A tryptophan on one helix of the UspA domain-containing protein from Owenia fusiformis offered a broad aromatic surface to a binder, alongside a strand bearing histidine and phenylalanine. A 123-residue nanobody (VHH) was varied against this site. All structures and binding outcomes described here were computed, not measured.

Target sequence: MATQSNGRIVVIPVDSSDHAARAFNWYIDNIHSSQHRIHIIHVGEPIMPSTGSSLKSFNTEIWEAMLQEESRKAEELISRYTEKIKVLNIEAETYHEFSNNAGHAIVKYSEKHDASMIVMGSRGLGAIRRTFLGSVSDYVLHHANLPVLVIPKKNNAKAT

Starting nanobody sequence: QVQLVETGGGLVQAGGSLRLSCAASGSTSRVLMYGWFRQAPGKEREFVATIFRSDGSTYYADSVKGRFTISRDNGKNMVYLQMHSLKPEDTAIYYCAAVTNASVTNAKISIYWGQGTQVTVSS

Computed backbone of the complex, before any changes:
Amino acid sequence: MATQSNGRIVVIPVDSSDHAARAFNWYIDNIHSSQHRIHIIHVGEPIMPSTGSSLKSFNTEIWEAMLQEESRKAEELISRYTEKIKVLNIEAETYHEFSNNAGHAIVKYSEKHDASMIVMGSRGLGAIRRTFLGSVSDYVLHHANLPVLVIPKKNNAKAT
Amino acid sequence: QVQLVETGGGLVQAGGSLRLSCAASGSTSRVLMYGWFRQAPGKEREFVATIFRSDGSTYYADSVKGRFTISRDNGKNMVYLQMHSLKPEDTAIYYCAAVTNASVTNAKISIYWGQGTQVTVSS
Repeated sequence: MATQSNGRIVVIPVDSSDHAARAFNWYIDNIHSSQHRIHIIHVGEPIMPSTGSSLKSFNTEIWEAMLQEESRKAEELISRYTEKIKVLNIEAETYHEFSNNAGHAIVKYSEKHDASMIVMGSRGLGAIRRTFLGSVSDYVLHHANLPVLVIPKKNNAKAT
Repeated sequence: QVQLVETGGGLVQAGGSLRLSCAASGSTSRVLMYGWFRQAPGKEREFVATIFRSDGSTYYADSVKGRFTISRDNGKNMVYLQMHSLKPEDTAIYYCAAVTNASVTNAKISIYWGQGTQVTVSS
């Protein structure tokens, strides 16, 4: 019988940003243990025609090419995390989805798999009335019904 | 490998309604999204609507927003396009499409198309 893990599922959404890498590394360094199983998920938001006038020549050939390019980028990204997982000797799964709202897909994925927590990066913020979060992490924090850990970018001191 | 078969096309009067169906078979567990496209005589095939596996979210071309609804039946591998308030300019061959990946852990995709079903809207 395949062992049904008694581990808690941790969902780590990733993209190609340093924010995602920082969050993954922070989780590994500070939280991860044999009690956890990692689900690395990438949600692509493929370009879809939004206006008829500006995309009157948007045909299936162009659509297919755009999807293949998004796929190529996703393959590169997932390969990087697969390599990291191998080096770390960690049991993890990588998962790829499409959605027009990545935050919504992350929340739905986490609910479907009964995740214990979501670990994600934030975007750097300007000092003024901007949120401390990018749009995806902001959505997840407002809509998830489970613990969410957001790893901010460290501020670099500007000595000169 | 995914096979797609569209049904439900036909002749309908302007202002009428029609529901297209797309039956998917084969490796359907790997489908990331389904879509409907259409091709009017003498025109390029154009996007109509899509539905994503991940969260069931949908996206529509501006020309059909508010009139068409894409949906799927999770248990039957069926995708639907419910069309209301049809116009003569909706006359086209409608194609079902599926985007799949090779496995859950592989982001490489393949795109599959059905044979199409004719919709004709008379004035």

Residues were numbered sequentially along each chain, without an antibody numbering scheme. Each variant was built on the current lead, initially the starting nanobody, and its mutations were kept only if it replaced that lead.

## Variant 1

Binder aspartate 55, in CDR2, was changed to tryptophan. It had hydrogen-bonded to target Ser99 and His104 and rested against Ala105 and Lys108. Relative to the current lead, the mutation greatly weakened the predicted association. No reliable pose emerged, perhaps because the bulky indole could not fit where the small carboxylate had sat.

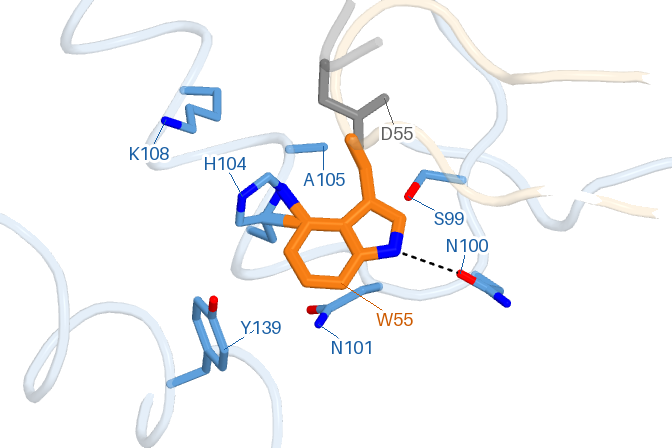
Aspartate 55 to tryptophan near target Ser99, His104 and Lys108, with the old side chain gray, the new one orange and target residues blue. Throughout, dashed lines are the polar contacts of just the one model drawn; the text counts only contacts that most of the models share.

## Variant 2

Aspartate 55 to tryptophan was paired with threonine 58 to lysine, also in CDR2. The threonine's backbone had hydrogen-bonded to target Asn100. Predicted binding after these mutations was much reduced, again without a dependable pose. The tryptophan alone had done similar harm, so the lysine's effect remained unknown.

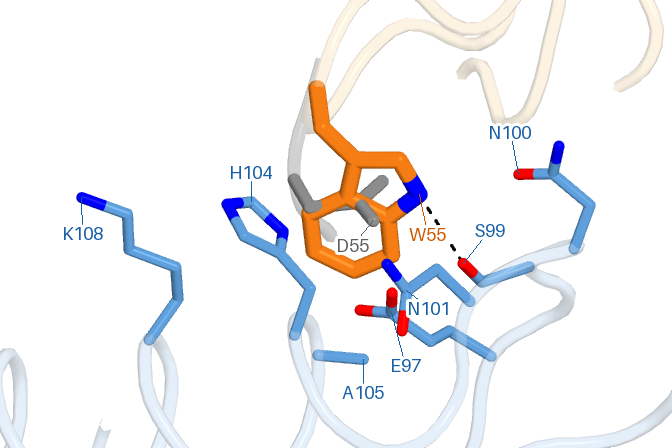
Aspartate 55 to tryptophan beside target Ser99, Asn100 and His104.

## Variant 3

Tyrosine 59 to phenylalanine in CDR2 accompanied asparagine 101 to glycine in CDR3. The tyrosine had lain against target Met48 and Pro49 and hydrogen-bonded to the backbone of Pro49 and Ser50; the asparagine had only grazed target His96. The pair was a predicted regression from the current lead. Phe59 retained only Met48, while Gly101 stayed marginal. Loss of the hydroxyl was a plausible cause, though it was not isolated.

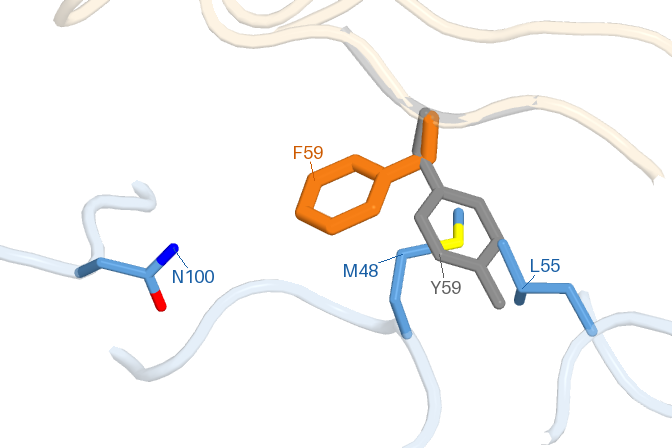
Tyrosine 59 to phenylalanine near target Met48 and Asn100, with the old binder laid onto the new pose.

## Variant 4

Methionine 33 in CDR1 became isoleucine, and threonine 105 in CDR3 became glycine. The methionine had contacted target Trp63 and Phe98, and the threonine had brushed target Ile78 and Thr94. Together, the mutations were a predicted improvement for binding, and this variant became the current lead.

Ile33 kept Phe98, and the Gly105 backbone hydrogen-bonded to target Thr94. Binder Tyr59 gained a hydrogen bond to target Asn100, while binder Asp55 lost its bonds to target Ser99 and His104. Glycine may have let CDR3 approach the strand, but neither mutation could be credited alone.

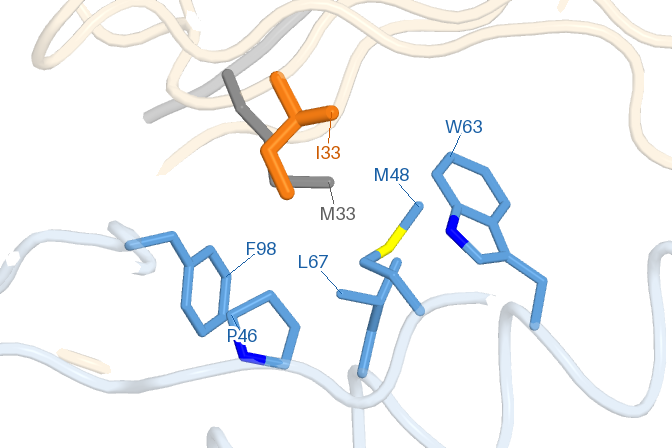
Methionine 33 to isoleucine among target Trp63, Leu67 and Phe98.

## Variant 5

In CDR3, isoleucine 109 became serine and isoleucine 111 became arginine. The first had covered target Leu67, Gln68, Ser71 and Phe98, and the second target Glu64 and Leu67. Once these mutations were made, the predicted interaction was severely undermined. The complex could not be modelled with confidence, possibly because polar side chains made poor cover for the nonpolar patch around Leu67.

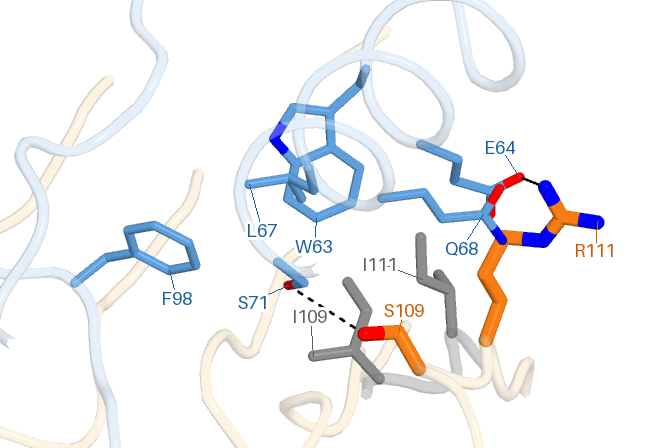
Isoleucine 109 to serine and isoleucine 111 to arginine near target Glu64, Leu67 and Phe98.

## Variant 6

Binder lysine 108, in CDR3, had rested against target Glu75 and was changed to leucine. This variant sharply reduced predicted binding. Leu108 made only glancing contact with target Ser71 and Glu75. A long, positively charged side chain probably suited the acidic neighbor better than a branched hydrocarbon, although the lysine had shown no salt bridge.

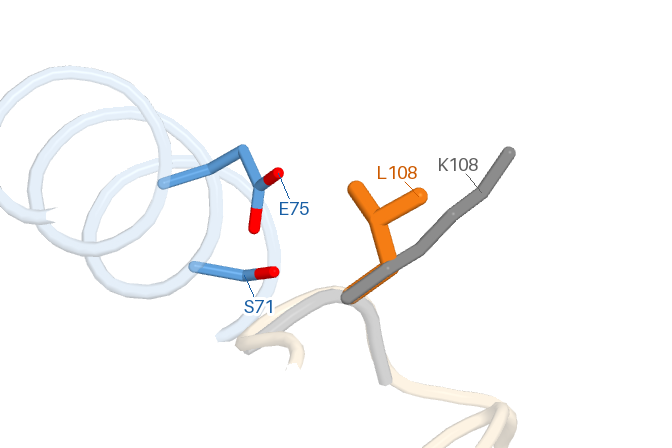
Lysine 108 to leucine beside target Ser71 and Glu75.

## Variant 7

Binder lysine 108 became asparagine and isoleucine 109 became tryptophan, replacing the residues that faced target Glu75 and the Leu67–Phe98 patch, respectively. Relative to the current lead, the mutations greatly weakened the modelled association. No trustworthy pose was obtained. Lost charge, excess bulk or both could have been responsible.

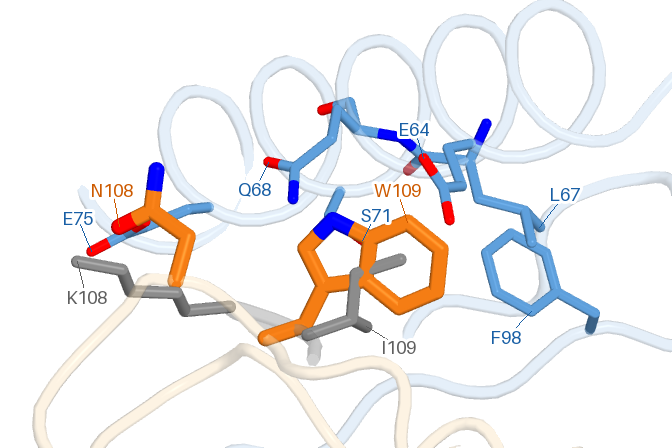
Isoleucine 109 to tryptophan and lysine 108 to asparagine near target Leu67, Ser71, Glu75 and Phe98.

## Variant 8

Asparagine 106 in CDR3, which had skimmed target Glu75 and His96, was changed to serine. Predicted binding improved, and the variant became the current lead. Ser106 made only faint contact with His96, so the contacts did not explain the gain.

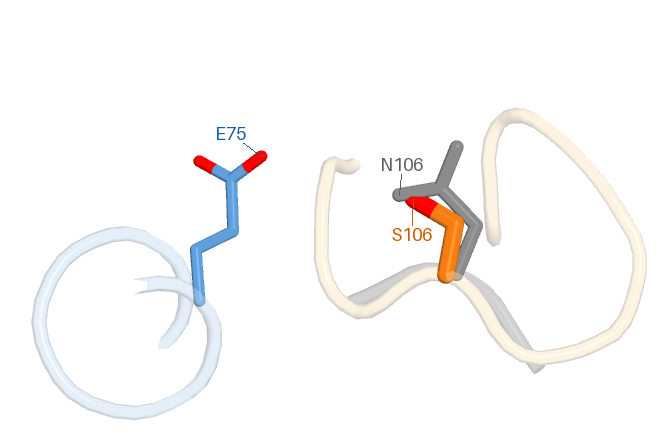
Asparagine 106 to serine near target Glu75.

## Variant 9

Valine 99 to aspartate was combined with lysine 108 to tyrosine, both in CDR3. The valine had sat against target Trp63 and Leu67, and the lysine against target Glu75. This was a large predicted regression, with no credible pose. Burying a carboxylate against nonpolar residues was probably costly, but the lysine had also been lost.

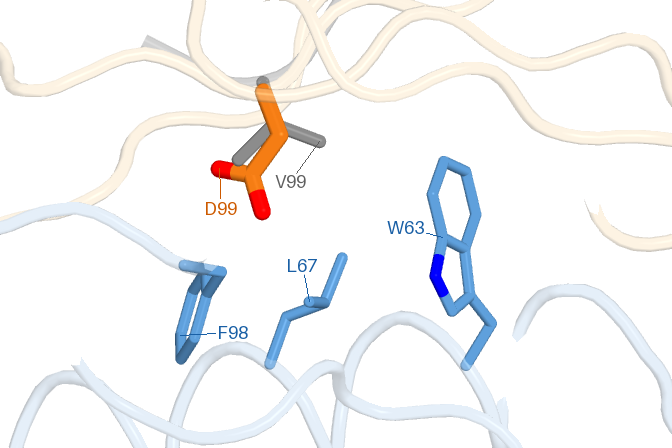
Valine 99 to aspartate facing target Trp63, Leu67 and Phe98.

## Variant 10

Phenylalanine 52 in CDR2 and isoleucine 109 in CDR3 both became tyrosine. The phenylalanine had touched target Pro46, Met48, Phe98 and Ser99; the isoleucine had touched target Leu67, Gln68, Ser71 and Phe98. Introduced together, the tyrosines were a predicted improvement and were carried forward in the current lead.

Tyr52 kept Pro46 and Phe98 and hydrogen-bonded to the backbone of target Ile47. Tyr109 spanned helix and strand, contacting target Leu67, Glu70, Ser71, His96 and Phe98 and hydrogen-bonding to His96. Each seemed to preserve nonpolar contact while adding a polar anchor, but their contributions were not separated.

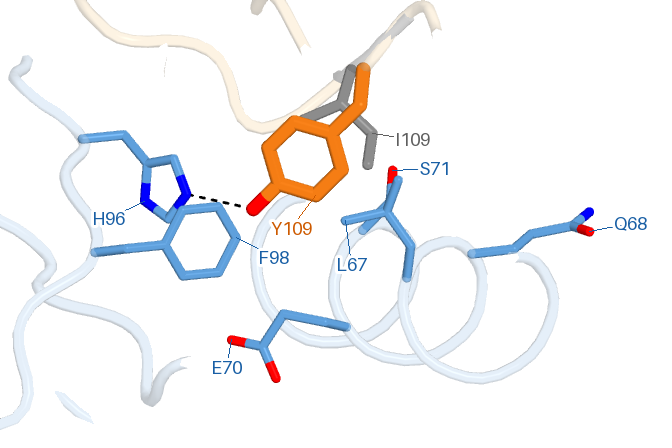
Isoleucine 109 to tyrosine among target Leu67, Glu70, Ser71, His96 and Phe98.

## Variant 11

Binder aspartate 55, by now only loosely touching target Ser99 and Asn100, was changed to leucine. The predicted interaction was preserved at about the same level, and the current lead was retained. Leu55 leaned on target His104, while binder Ser54 lost its hydrogen bond to the target Phe98 backbone. With its earlier bonds already gone, the aspartate apparently had little to lose to a moderately sized replacement.

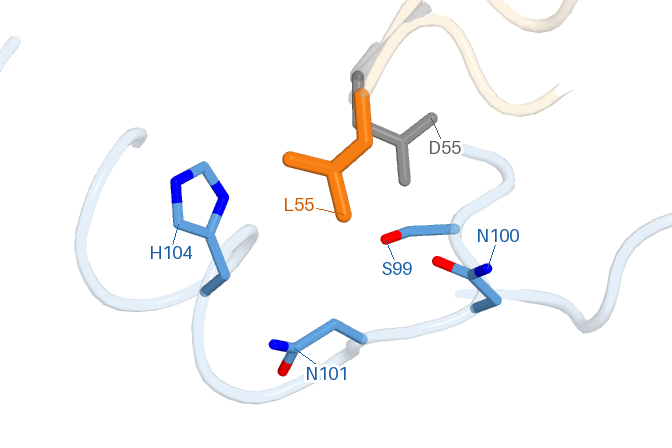
Aspartate 55 to leucine near target Ser99, Asn100 and His104.

## Variant 12

Arginine 53 in CDR2, which formed a salt bridge with target Glu97, became serine. The variant did essentially nothing to predicted binding and was not adopted. Ser53 had no lasting target contact, suggesting that the bridge had contributed little, as is common for ion pairs exposed to water.

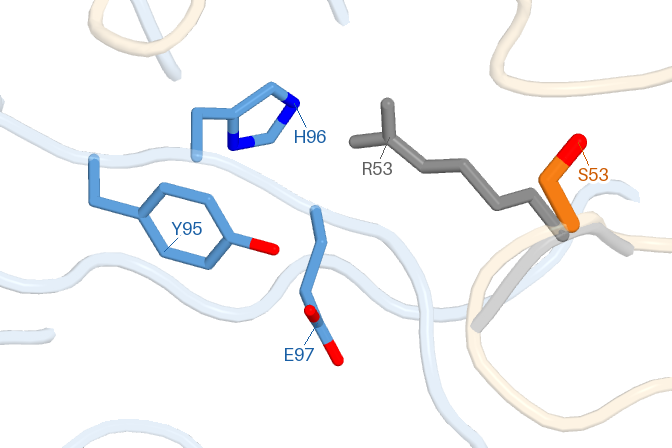
Arginine 53 to serine beside target Tyr95, His96 and Glu97.

## Variant 13

Binder glycine 105 became asparagine and lysine 108 became arginine. The glycine backbone had bonded to target Thr94, and the lysine had lain against target Glu75. Relative to the current lead, the mutations weakened the predicted association.

Asn105 added hydrogen bonding to Thr94, and Arg108 formed a salt bridge with Glu75. However, binder Val104 lost its contact with target Tyr95 and its backbone pairing with target His96, and binder Ser106 lost a hydrogen bond to Glu75. Disturbance of the loop may have outweighed the new bonds.

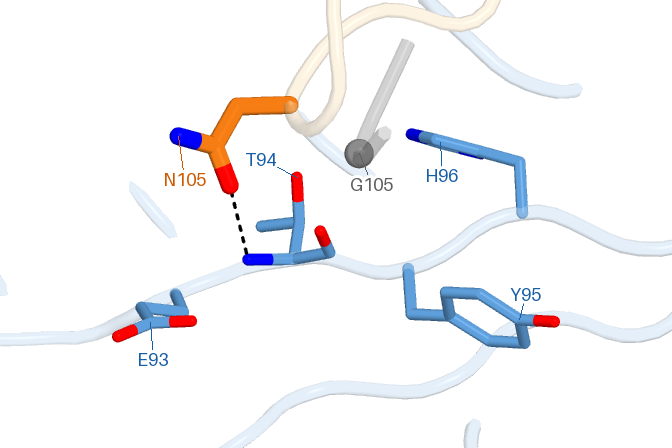
Glycine 105 to asparagine along target Glu93, Thr94, Tyr95 and His96.

## Variant 14

Binder glycine 105, at target Thr94, was changed to asparagine alone. Predicted binding was reduced. Despite extra hydrogen bonding to Thr94, binder Val104 again lost target Tyr95 and its pairing with His96, and binder Tyr109 lost its hydrogen bond to that histidine. The asparagine was thus sufficient for a decline, leaving the value of the preceding arginine unresolved.

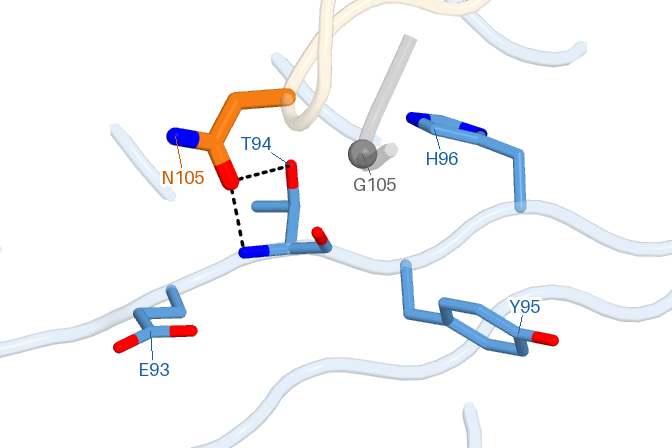
Glycine 105 to asparagine beside target Thr94 and His96.

## Variant 15

Binder glycine 105 was changed to aspartate at the same contact with target Thr94. This was a predicted regression from the current lead. Asp105 kept the backbone bond and nestled against Thr94, yet binder Val104 lost the same strand contacts. Neutral and charged side chains behaved alike, suggesting that the loop needed glycine's small size or backbone freedom.

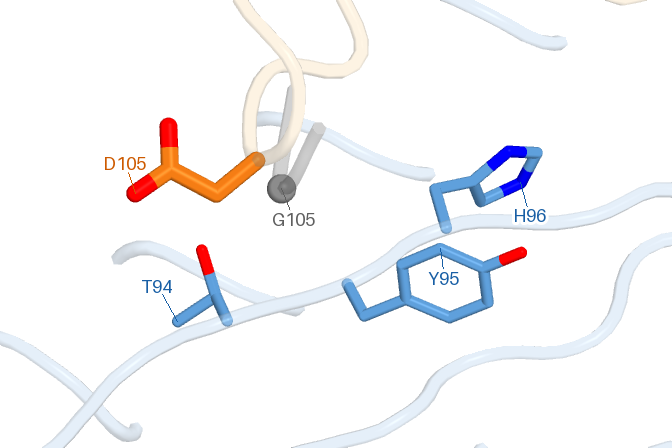
Glycine 105 to aspartate near target Thr94, Tyr95 and His96.

## Variant 16

Binder serine 106, which in the current lead hydrogen-bonded to target Glu75, was returned to asparagine. The mutation was a predicted setback for binding. Asn106 scarcely reached Glu75, and backbone bonds from binder Ala107 to target Glu75 and from binder Val104 to target His96 disappeared. As in variant 8, serine was preferred, perhaps because its compact side chain let the loop sit closer.

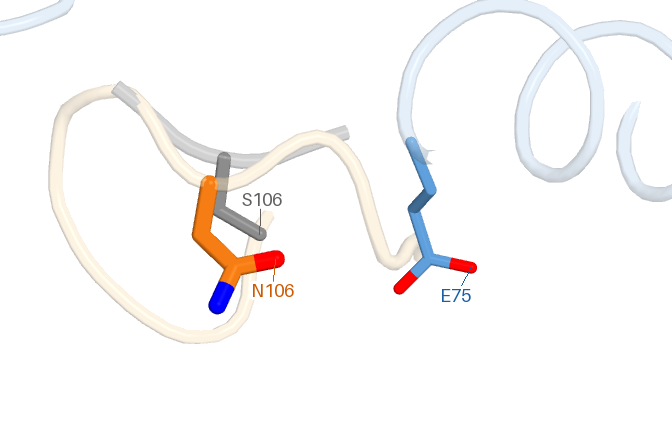
Serine 106 to asparagine near target Glu75.

## Variant 17

Binder tyrosine 59 became phenylalanine and isoleucine 111 became proline. The tyrosine had contacted target Pro46 and Met48 and hydrogen-bonded to Asn100; the isoleucine had covered target Trp63, Glu64 and Leu67. With these mutations, the predicted interaction was undermined.

Phe59 lost the Asn100 bond, Pro111 lost Trp63, and binder Val104 no longer paired with target His96. Binder Trp113 picked up target Trp63 and Glu64, apparently without compensating. Either the missing hydroxyl or proline's backbone constraint could have been at fault.

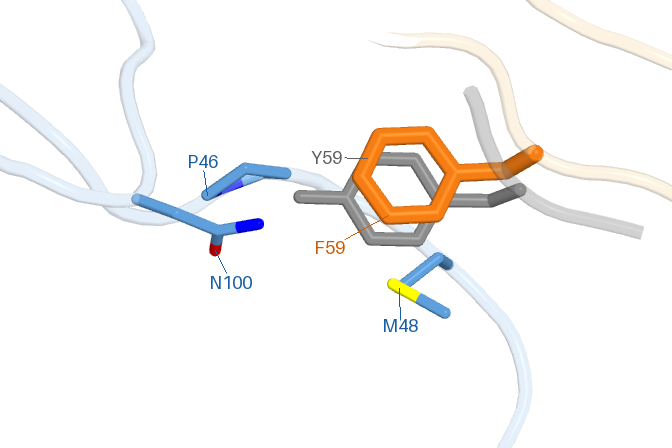
Tyrosine 59 to phenylalanine among target Pro46, Met48 and Asn100.

## Variant 18

Binder tyrosine 59 to phenylalanine was paired with glycine 105 to tyrosine, altering the residues bonded to target Asn100 and Thr94, respectively. The variant greatly reduced predicted binding. Both bonds vanished, Tyr105 merely grazed target Glu93 and Thr94, and binder Tyr109 lost its hydrogen bond to target His96. A large ring probably fitted poorly in the glycine's place, although neither mutation was isolated.

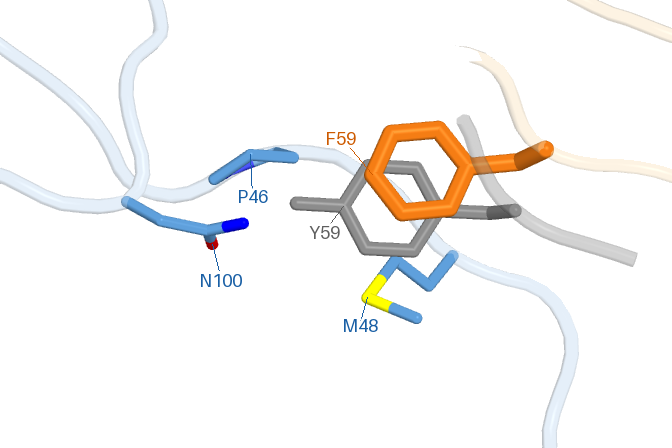
Tyrosine 59 to phenylalanine beside target Pro46, Met48 and Asn100.

## The best design and the target's preferences

Variant 10 was the best design overall, with a confidently modelled interface and far better predicted binding than the start. It carried the binder substitutions Ile33, Tyr52, Gly105, Ser106 and Tyr109.

Final nanobody sequence: QVQLVETGGGLVQAGGSLRLSCAASGSTSRVLIYGWFRQAPGKEREFVATIYRSDGSTYYADSVKGRFTISRDNGKNMVYLQMHSLKPEDTAIYYCAAVTNASVGSAKYSIYWGQGTQVTVSS

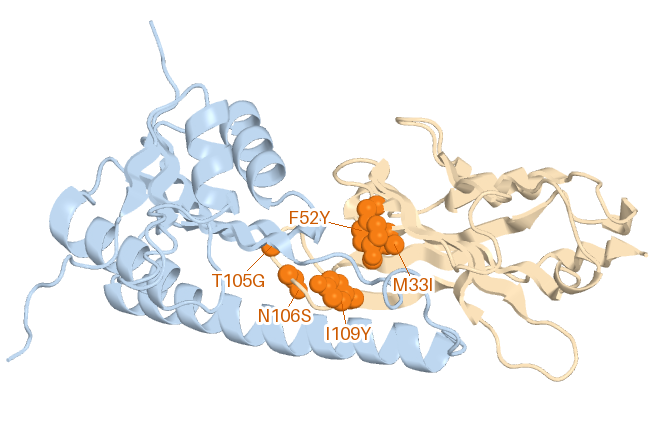
The final complex, with the target pale blue, the binder pale orange and side chains differing from the start shown as orange spheres.

The predictions favored nonpolar cover for target Trp63, Leu67 and Phe98, supplied by binder Leu32, Ile33, Phe37, Val99 and Ile111. Around this core they favored binder tyrosines at 52, 59 and 109, whose rings made contact while their hydroxyls could reach the target's Ile47 backbone, Asn100 and His96. Much of this evidence came from paired mutations.

Along the target strand from Thr94 to His96, the models favored close backbone contact through binder Val104 and Gly105. Beside target Glu75 they preferred a small serine at binder position 106 and lysine at 108. Binder positions 53 and 55 were more forgiving in the best design, accepting serine and leucine, respectively.

The predictions argued against a side chain at binder position 105, leucine at 108 and, at least in the starting design, tryptophan at 55. Less directly, they disfavored charged or small polar residues over the nonpolar core and removal of the Tyr59 hydroxyl. Extra hydrogen bonds or a new salt bridge brought no net predicted gain when CDR3 lost its backbone pairing with the target strand.